# Designing a minibinder against an alphaproteobacterial TIR domain-containing protein

The target is a TIR domain-containing protein from Alphaproteobacteria.

Target sequence: MGAHVFLSYASADRALADEITRSLGEAGLTVTRPDTIAAPTDGPSLDALKTALTNADVMIAIVPPTGTPGSNNVSFEVGAADALDKPVVAVTNDVSDAIDFGRFQPVSAKDLPDLVRHVRALLKGQ

Starting minibinder: SSPKEDIKKYQKNYDKYLKKYEELIKKLEEEGEISEDEESDLRMFENAIKMYKELIEERKAQL

In silico complex, binder last:
Amino acid sequence: MGAHVFLSYASADRALADEITRSLGEAGLTVTRPDTIAAPTDGPSLDALKTALTNADVMIAIVPPTGTPGSNNVSFEVGAADALDKPVVAVTNDVSDAIDFGRFQPVSAKDLPDLVRHVRALLKGQ
Amino acid sequence: SSPKEDIKKYQKNYDKYLKKYEELIKKLEEEGEISEDEESDLRMFENAIKMYKELIEERKAQL
């Protein structure tokens, strides 16, 4: 079994999340997403989130535009991963939106092969 | 980071999410409704409050 990735994203970024999921799967990585661990209308329970993050080797967070729906949820999930000592990769189309994720260096959403290489480098450091 | 540094960070986050939760509950009480996105935020704020409280308790046990 390959390494496990938890992919955190707001609903507006679902298309990009699907692209990232596909690219990671082609690289042999297993991806878990919020909609994988929760009913569509409820979001994940805290226990479900903690279990998914505990099983993950790395989190990828798609940084939502500042002030958009779901930005609080992505920020919370990053905080949870950080508290569990999981490496986090912040993915963005716009560097200015990554300010709230400042200690996590942003990786461009425009170069998915580079994202995969970055994730693999983090996994080797484990 | 040390348990004392972790507690400070987690307390700051706990206070942030508690304030957000209380503000949204006040809006619901005053206006009688909140949006679907705001309902989702309430559930998330509640999860965040619980998580940071547990983290603070865990780190205090390490002191």

All structures and binding effects here are computed, and it would take experiments to confirm them.

## S2I/E46K

Predicted affinity is essentially unchanged by S2I/E46K. Binder position 2 lies in a loop and position 46 in helix 2, and neither makes steady contact with the target before or after. Even reversing the charge at 46 has no apparent effect in this pair. The starting design remains the template, the best design so far, on which the next variant is built.

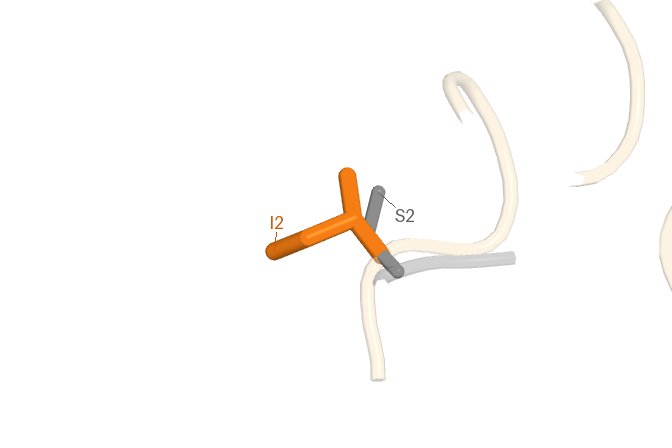
S2I, with the old side chain in gray and the new one in orange; target residues are blue in these close-ups, but none is near enough to appear here. Here and below, any dashes link polar atoms that lie close in one sampled model; the description keeps to bonds found in a majority of the models.

## Y10I/R43K/R59I

This variant is expected to be a much weaker binder. In helix 2, the binder's R43 hydrogen-bonds to the backbone of target T41 and D42, whereas K43 only grazes D42. Lysine keeps the charge but is shorter and lacks arginine's broad array of hydrogen-bond donors. I10 rests against target A83 as Y10 did, while I59 gives up the faint contact R59 had with that residue.

Elsewhere, binder N47 loses target P44 and F76, and binder M51 loses A80. Binder K9 gains contacts with target D82, but binder D6 moves close to the like-charged D85. Losing the arginine's grip is a plausible cause, though the three changes cannot be separated. None is kept.

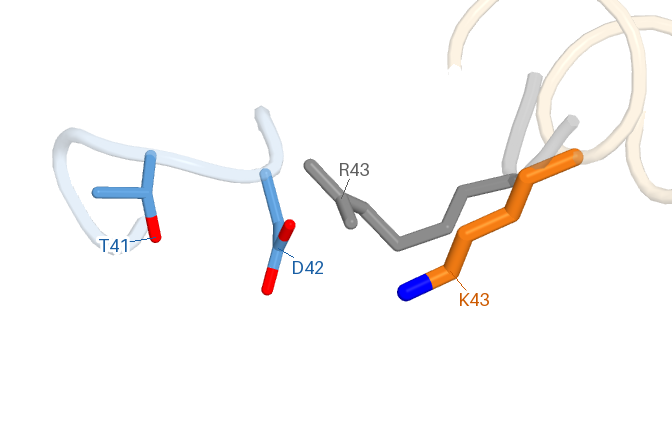
R43K beside target T41 and D42.

## Y10W/E46R

Y10W/E46R comes out ahead in the prediction, for reasons the contacts leave unclear. In helix 1, the larger W10 touches target A83 more lightly than Y10 did, and R46, like the glutamate before it, has no steady partner. Binder D41 settles against target N72, while binder N47 loses its hydrogen bond to the backbone of P44.

The pair may subtly alter how the binder sits, but neither change can be credited alone. Both enter the template.

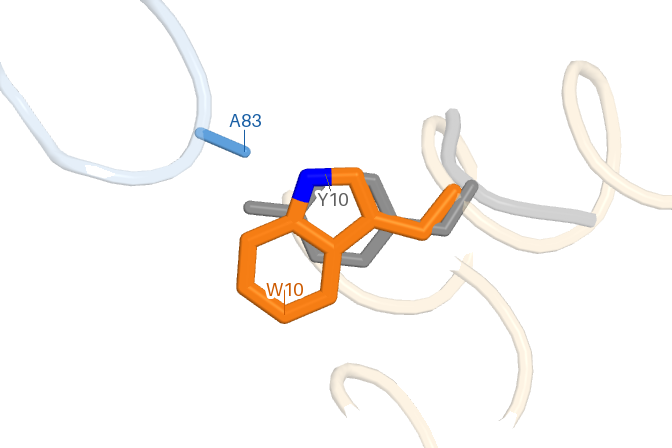
Y10W next to target A83.

## A48G

A48G makes no real difference to predicted binding. The alanine in helix 2 lies against target F76, and glycine, with no methyl group to offer, only brushes the ring. That small contact seems dispensable, even though glycine is generally less favorable in a helix. The template keeps A48.

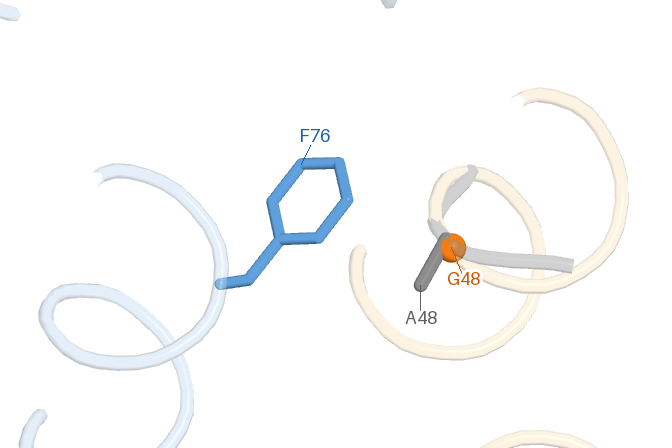
A48G beside target F76.

## N47W/A48I/E54D

Predicted affinity decreases sharply with N47W/A48I/E54D, and the binder can no longer be placed reliably on the target. In the template, N47 sits against target L46 and F76, A48 also meets F76, and E54 forms a salt bridge with the target's K50.

Tryptophan and isoleucine add considerable bulk where helix 2 already lies close to the target, so crowding is a reasonable guess. The shorter aspartate might also struggle to reach the lysine. Without a trustworthy structure these remain guesses, and all three changes are dropped.

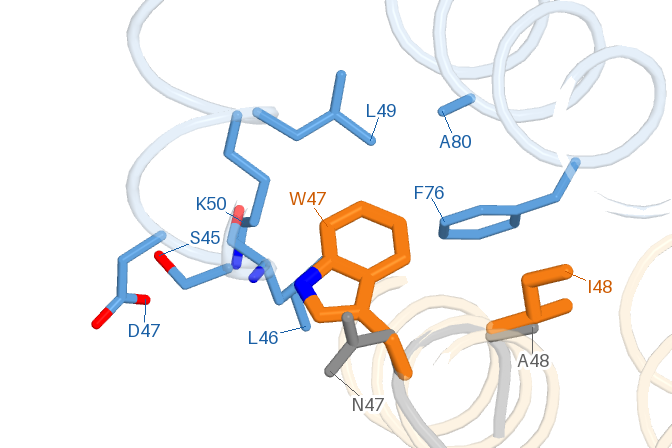
N47W and A48I laid onto the template's pose, near target residues including L46, K50 and F76.

## K19A/A48G/M51F

This combination is predicted to improve binding. In helix 2, M51 touches target L46, F76 and A80. F51 keeps those partners and extends to the target's K50, A83 and L84. A broad, rigid aromatic ring suits this largely hydrophobic patch. Next door, binder Y52 gains a hydrogen bond to the backbone of target G79.

Position 19 in helix 1 has no steady target contact as either lysine or alanine, and G48 again only skims F76. Since A48G was neutral alone, M51F is the likeliest contributor, although it is not tested in isolation. The template takes all three changes.

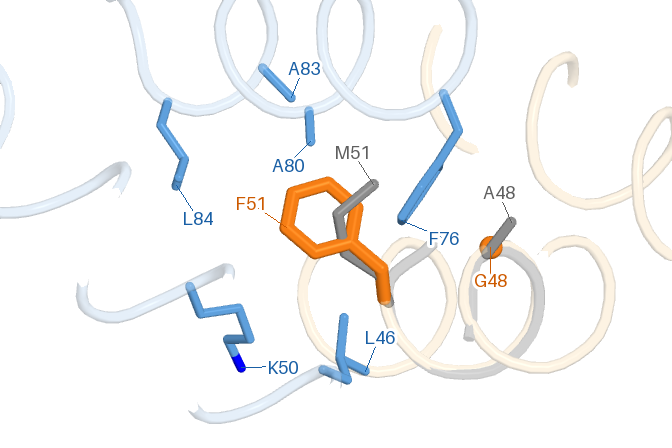
M51F and A48G with target L46, K50, F76, A80, A83 and L84.

## F45H/G48Y

F45H/G48Y comes out behind in the prediction. Y48 does make new contacts, hydrogen-bonding to target N73 and leaning on F76, which binder Y52 now also reaches. However, the smaller, more polar H45 retains little of the contact F45 had with target N72.

The losses spread along helix 2: binder D37 leaves target P69, D41 loses its hydrogen bond to N72, and M44 no longer rests on N72. The tyrosine may wedge this stretch away from the target, or histidine may support it less well. New contacts at one position need not help the whole interface, and the template stays as it is.

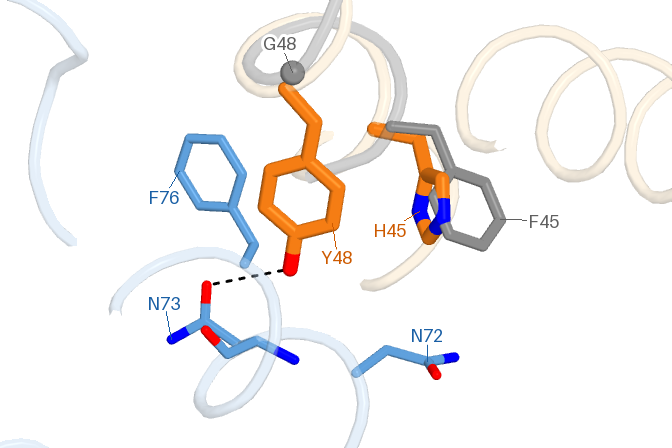
G48Y and F45H beside target N72, N73 and F76.

## N47L

Predicted binding holds steady with N47L. Leucine nestles against target L46 and F76, just as asparagine does. A hydrophobic residue might look like the better match for these neighbors, but the two side chains are similar in size, and filling the space may matter more than polarity. N47 stays.

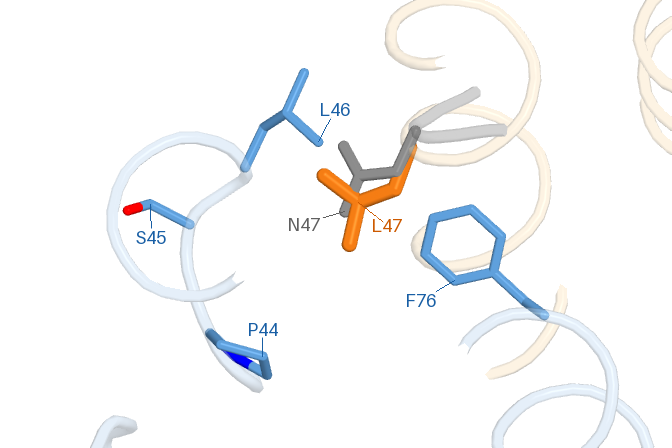
N47L among target P44, S45, L46 and F76.

## S40N

S40N is expected to bind about as well as the template. The serine in helix 2 makes only glancing contact with target N73, and the longer asparagine finds no steady partner. This position appears to be peripheral, and the change is not kept.

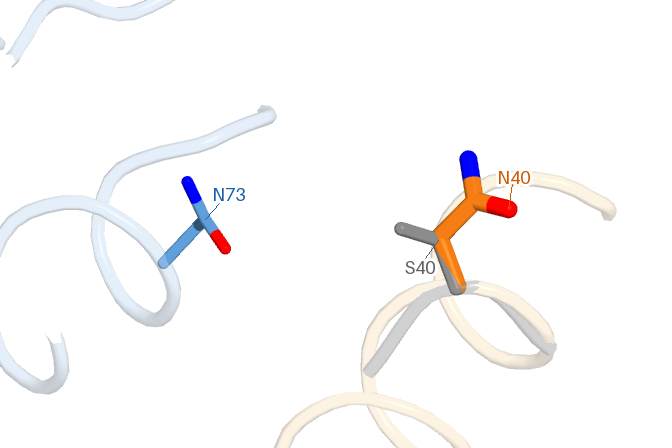
S40N near target N73.

## Y17M/D37W/G48I

This variant is predicted to impair binding severely, and no dependable bound arrangement emerges. In the template, Y17 reaches from helix 1 to target F76, D37 lies against target P69, and G48 sits just off F76.

Methionine removes an aromatic partner for F76, while tryptophan and isoleucine demand much more room. Both variants carrying I48 have lost a reliable pose, which casts suspicion on a bulky, branched residue there, but each includes other substantial changes. The template is retained.

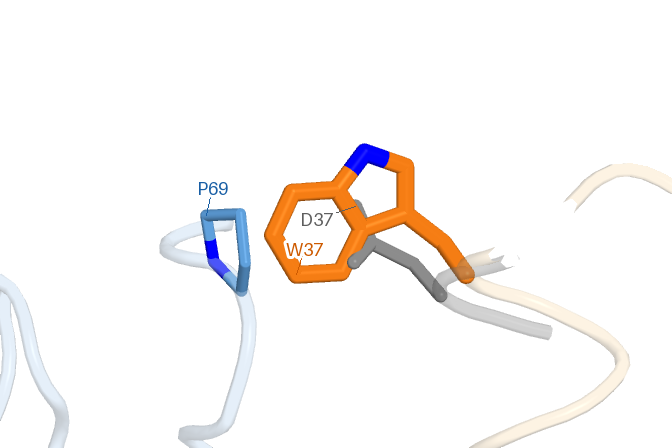
D37W beside target P69.

## M44T

Predicted affinity increases with M44T. The methionine in helix 2 lies across target N72, N73 and F76. Threonine keeps all of these contacts and adds a hydrogen bond to N73. Its neighbor, binder R43, also gains a hydrogen bond to the backbone of target D42.

As a lone change, M44T earns the credit. Threonine probably suits this mixed surface because it offers a hydroxyl for the asparagine and a methyl group for packing. T44 joins the template.

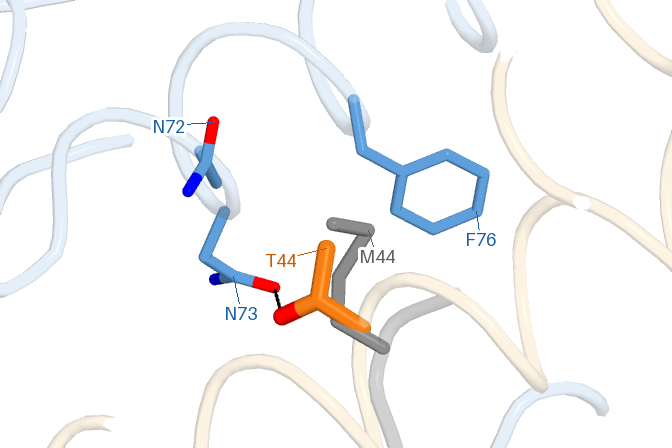
M44T against target N72, N73 and F76.

## E57D

E57D leaves the prediction about where it was. Neither acid at this helix 2 position steadily touches the target. The salt bridge between binder K9 and target D82 disappears, as does the hydrogen bond from binder R43 to D42, suggesting that these links can come and go at little cost. E57 is retained.

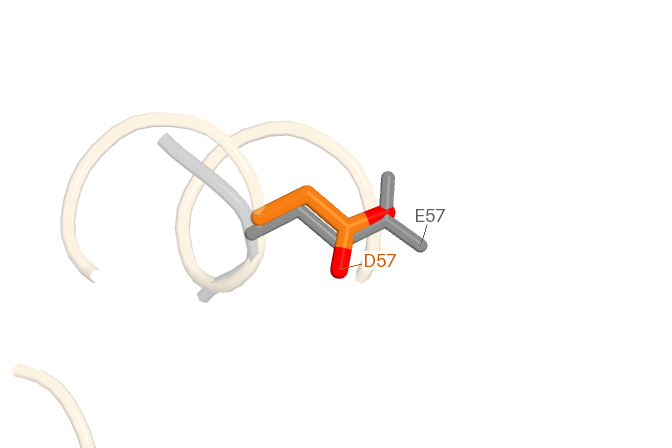
E57D, with no target residue close enough to be drawn.

## E54Q/L55M

This pair comes out level with the template in the prediction. Q54 replaces the salt bridge to the target's K50 with a neutral hydrogen bond. M55 reaches target A83 and L84, where L55 only grazed A83, and binder R43 loses its bond to D42.

Extra packing could be offsetting a weaker polar interaction, or both effects could be small. Neither change is carried forward.

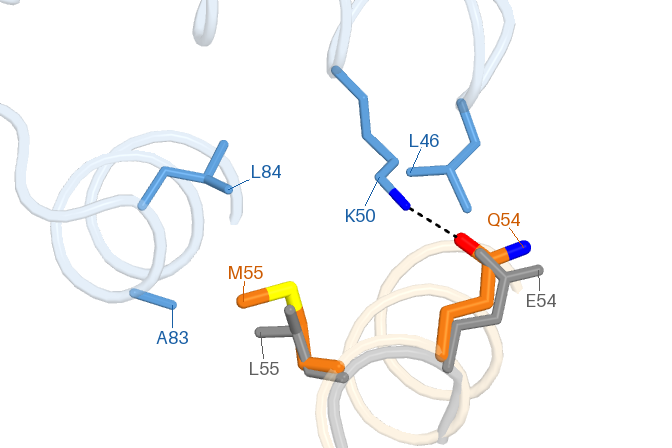
E54Q and L55M with target L46, K50, A83 and L84.

## S2I/I49V/K50E

Predicted affinity is again about the same with S2I/I49V/K50E. Binder positions 2 and 49 have no steady target contact in either form. The binder's own K50, in helix 2, lies against target L46, and the shorter glutamate hardly reaches it. Neither that contact nor the positive charge seems essential, and the template is unchanged.

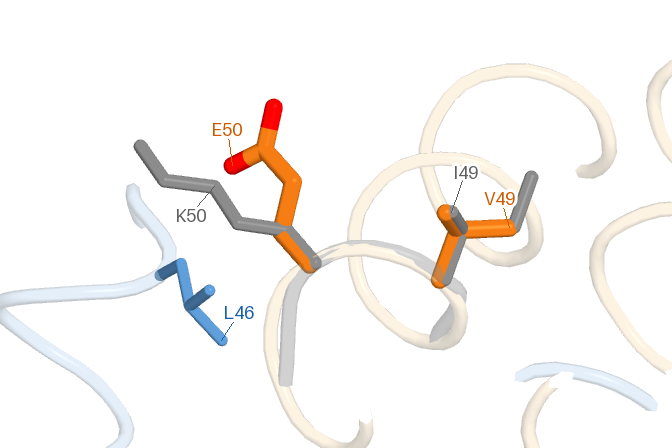
Binder changes K50E and I49V near target L46.

## W10F/E23K/F51L

This variant is expected to be neither a stronger nor a weaker binder. F10 rests on target A83, as W10 does in the current template, and position 23 in helix 1 makes no steady contact either way. L51 holds on to target L46, K50, F76 and A80 but gives up A83 and L84. Binder K9 loses its salt bridge to D82.

The result tempers the case for phenylalanine at 51: in this combination leucine serves too, so neither the ring nor its full reach appears essential. The template keeps its residues.

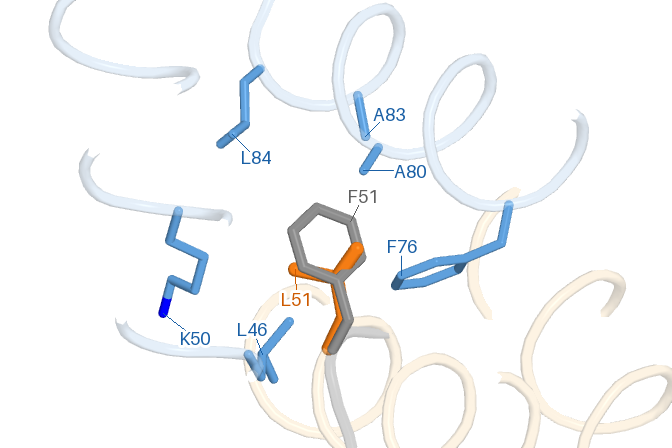
F51L among target L46, K50, F76, A80, A83 and L84.

## A19K/T44M/R46E

A19K/T44M/R46E, which restores three starting residues, is predicted to impair binding. M44 still covers target N72, N73 and F76, but the hydrogen bond to N73 is gone, along with the one from binder R43 to D42. Positions 19 and 46 remain without steady target contacts.

This mirrors M44T and points to the loss of threonine, although the other two changes may contribute. The variant is set aside.

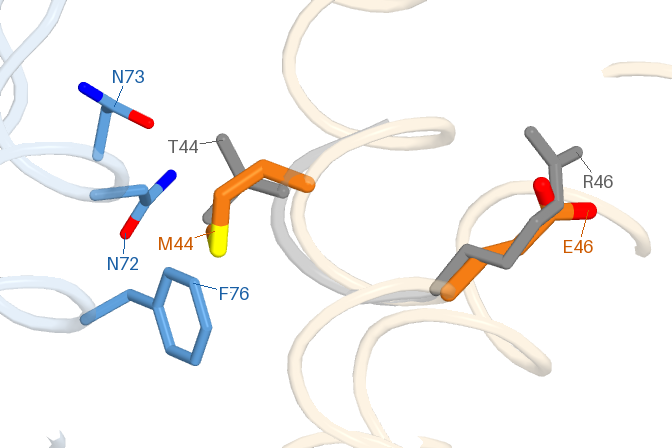
T44M and R46E, shown with target N72, N73 and F76.

## The final design

The best design is the template established by M44T, carrying Y10W/K19A/M44T/E46R/A48G/M51F. It is expected to be a much stronger binder than the starting design, and its interface is predicted with confidence.

Final sequence: SSPKEDIKKWQKNYDKYLAKYEELIKKLEEEGEISEDEESDLRTFRNGIKFYKELIEERKAQL

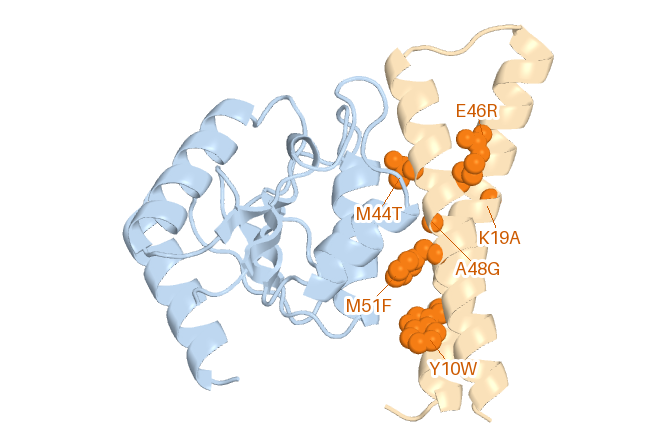
The final complex, with the target in pale blue, the binder in pale orange and side chains that differ from the start as orange spheres.

## What this target wants from a binder

The predictions favor a binder whose helix 2 lies closely along the target surface around F76. The clearest preference is threonine at binder position 44, where it combines packing with a hydrogen bond to target N73. Position 51 appears to want a sizable hydrophobic side chain, such as phenylalanine or leucine, for the patch around target L46, F76 and A80. Between them, position 47 accepts asparagine or leucine, and position 48 works with glycine or alanine.

Around this core, the favored designs retain binder Y17 against target F76, D37 against P69, D41 and F45 against N72, R43 near the D42 backbone, and an aromatic residue at 10 against A83. Binder Y52 adds a hydrogen bond to the G79 backbone. None of these is tested alone. The salt bridges from binder K9 to target D82 and from binder E54 to target K50 look more negotiable.

The predictions argue against large side chains at binder position 48, and suggest caution with tryptophan at 37 or 47, lysine at 43 and histidine at 45, though all of this evidence comes from combined changes. Changes at binder positions 2, 23, 40, 49 and 57, which have little or no target contact, bring no predicted gain in the variants tried.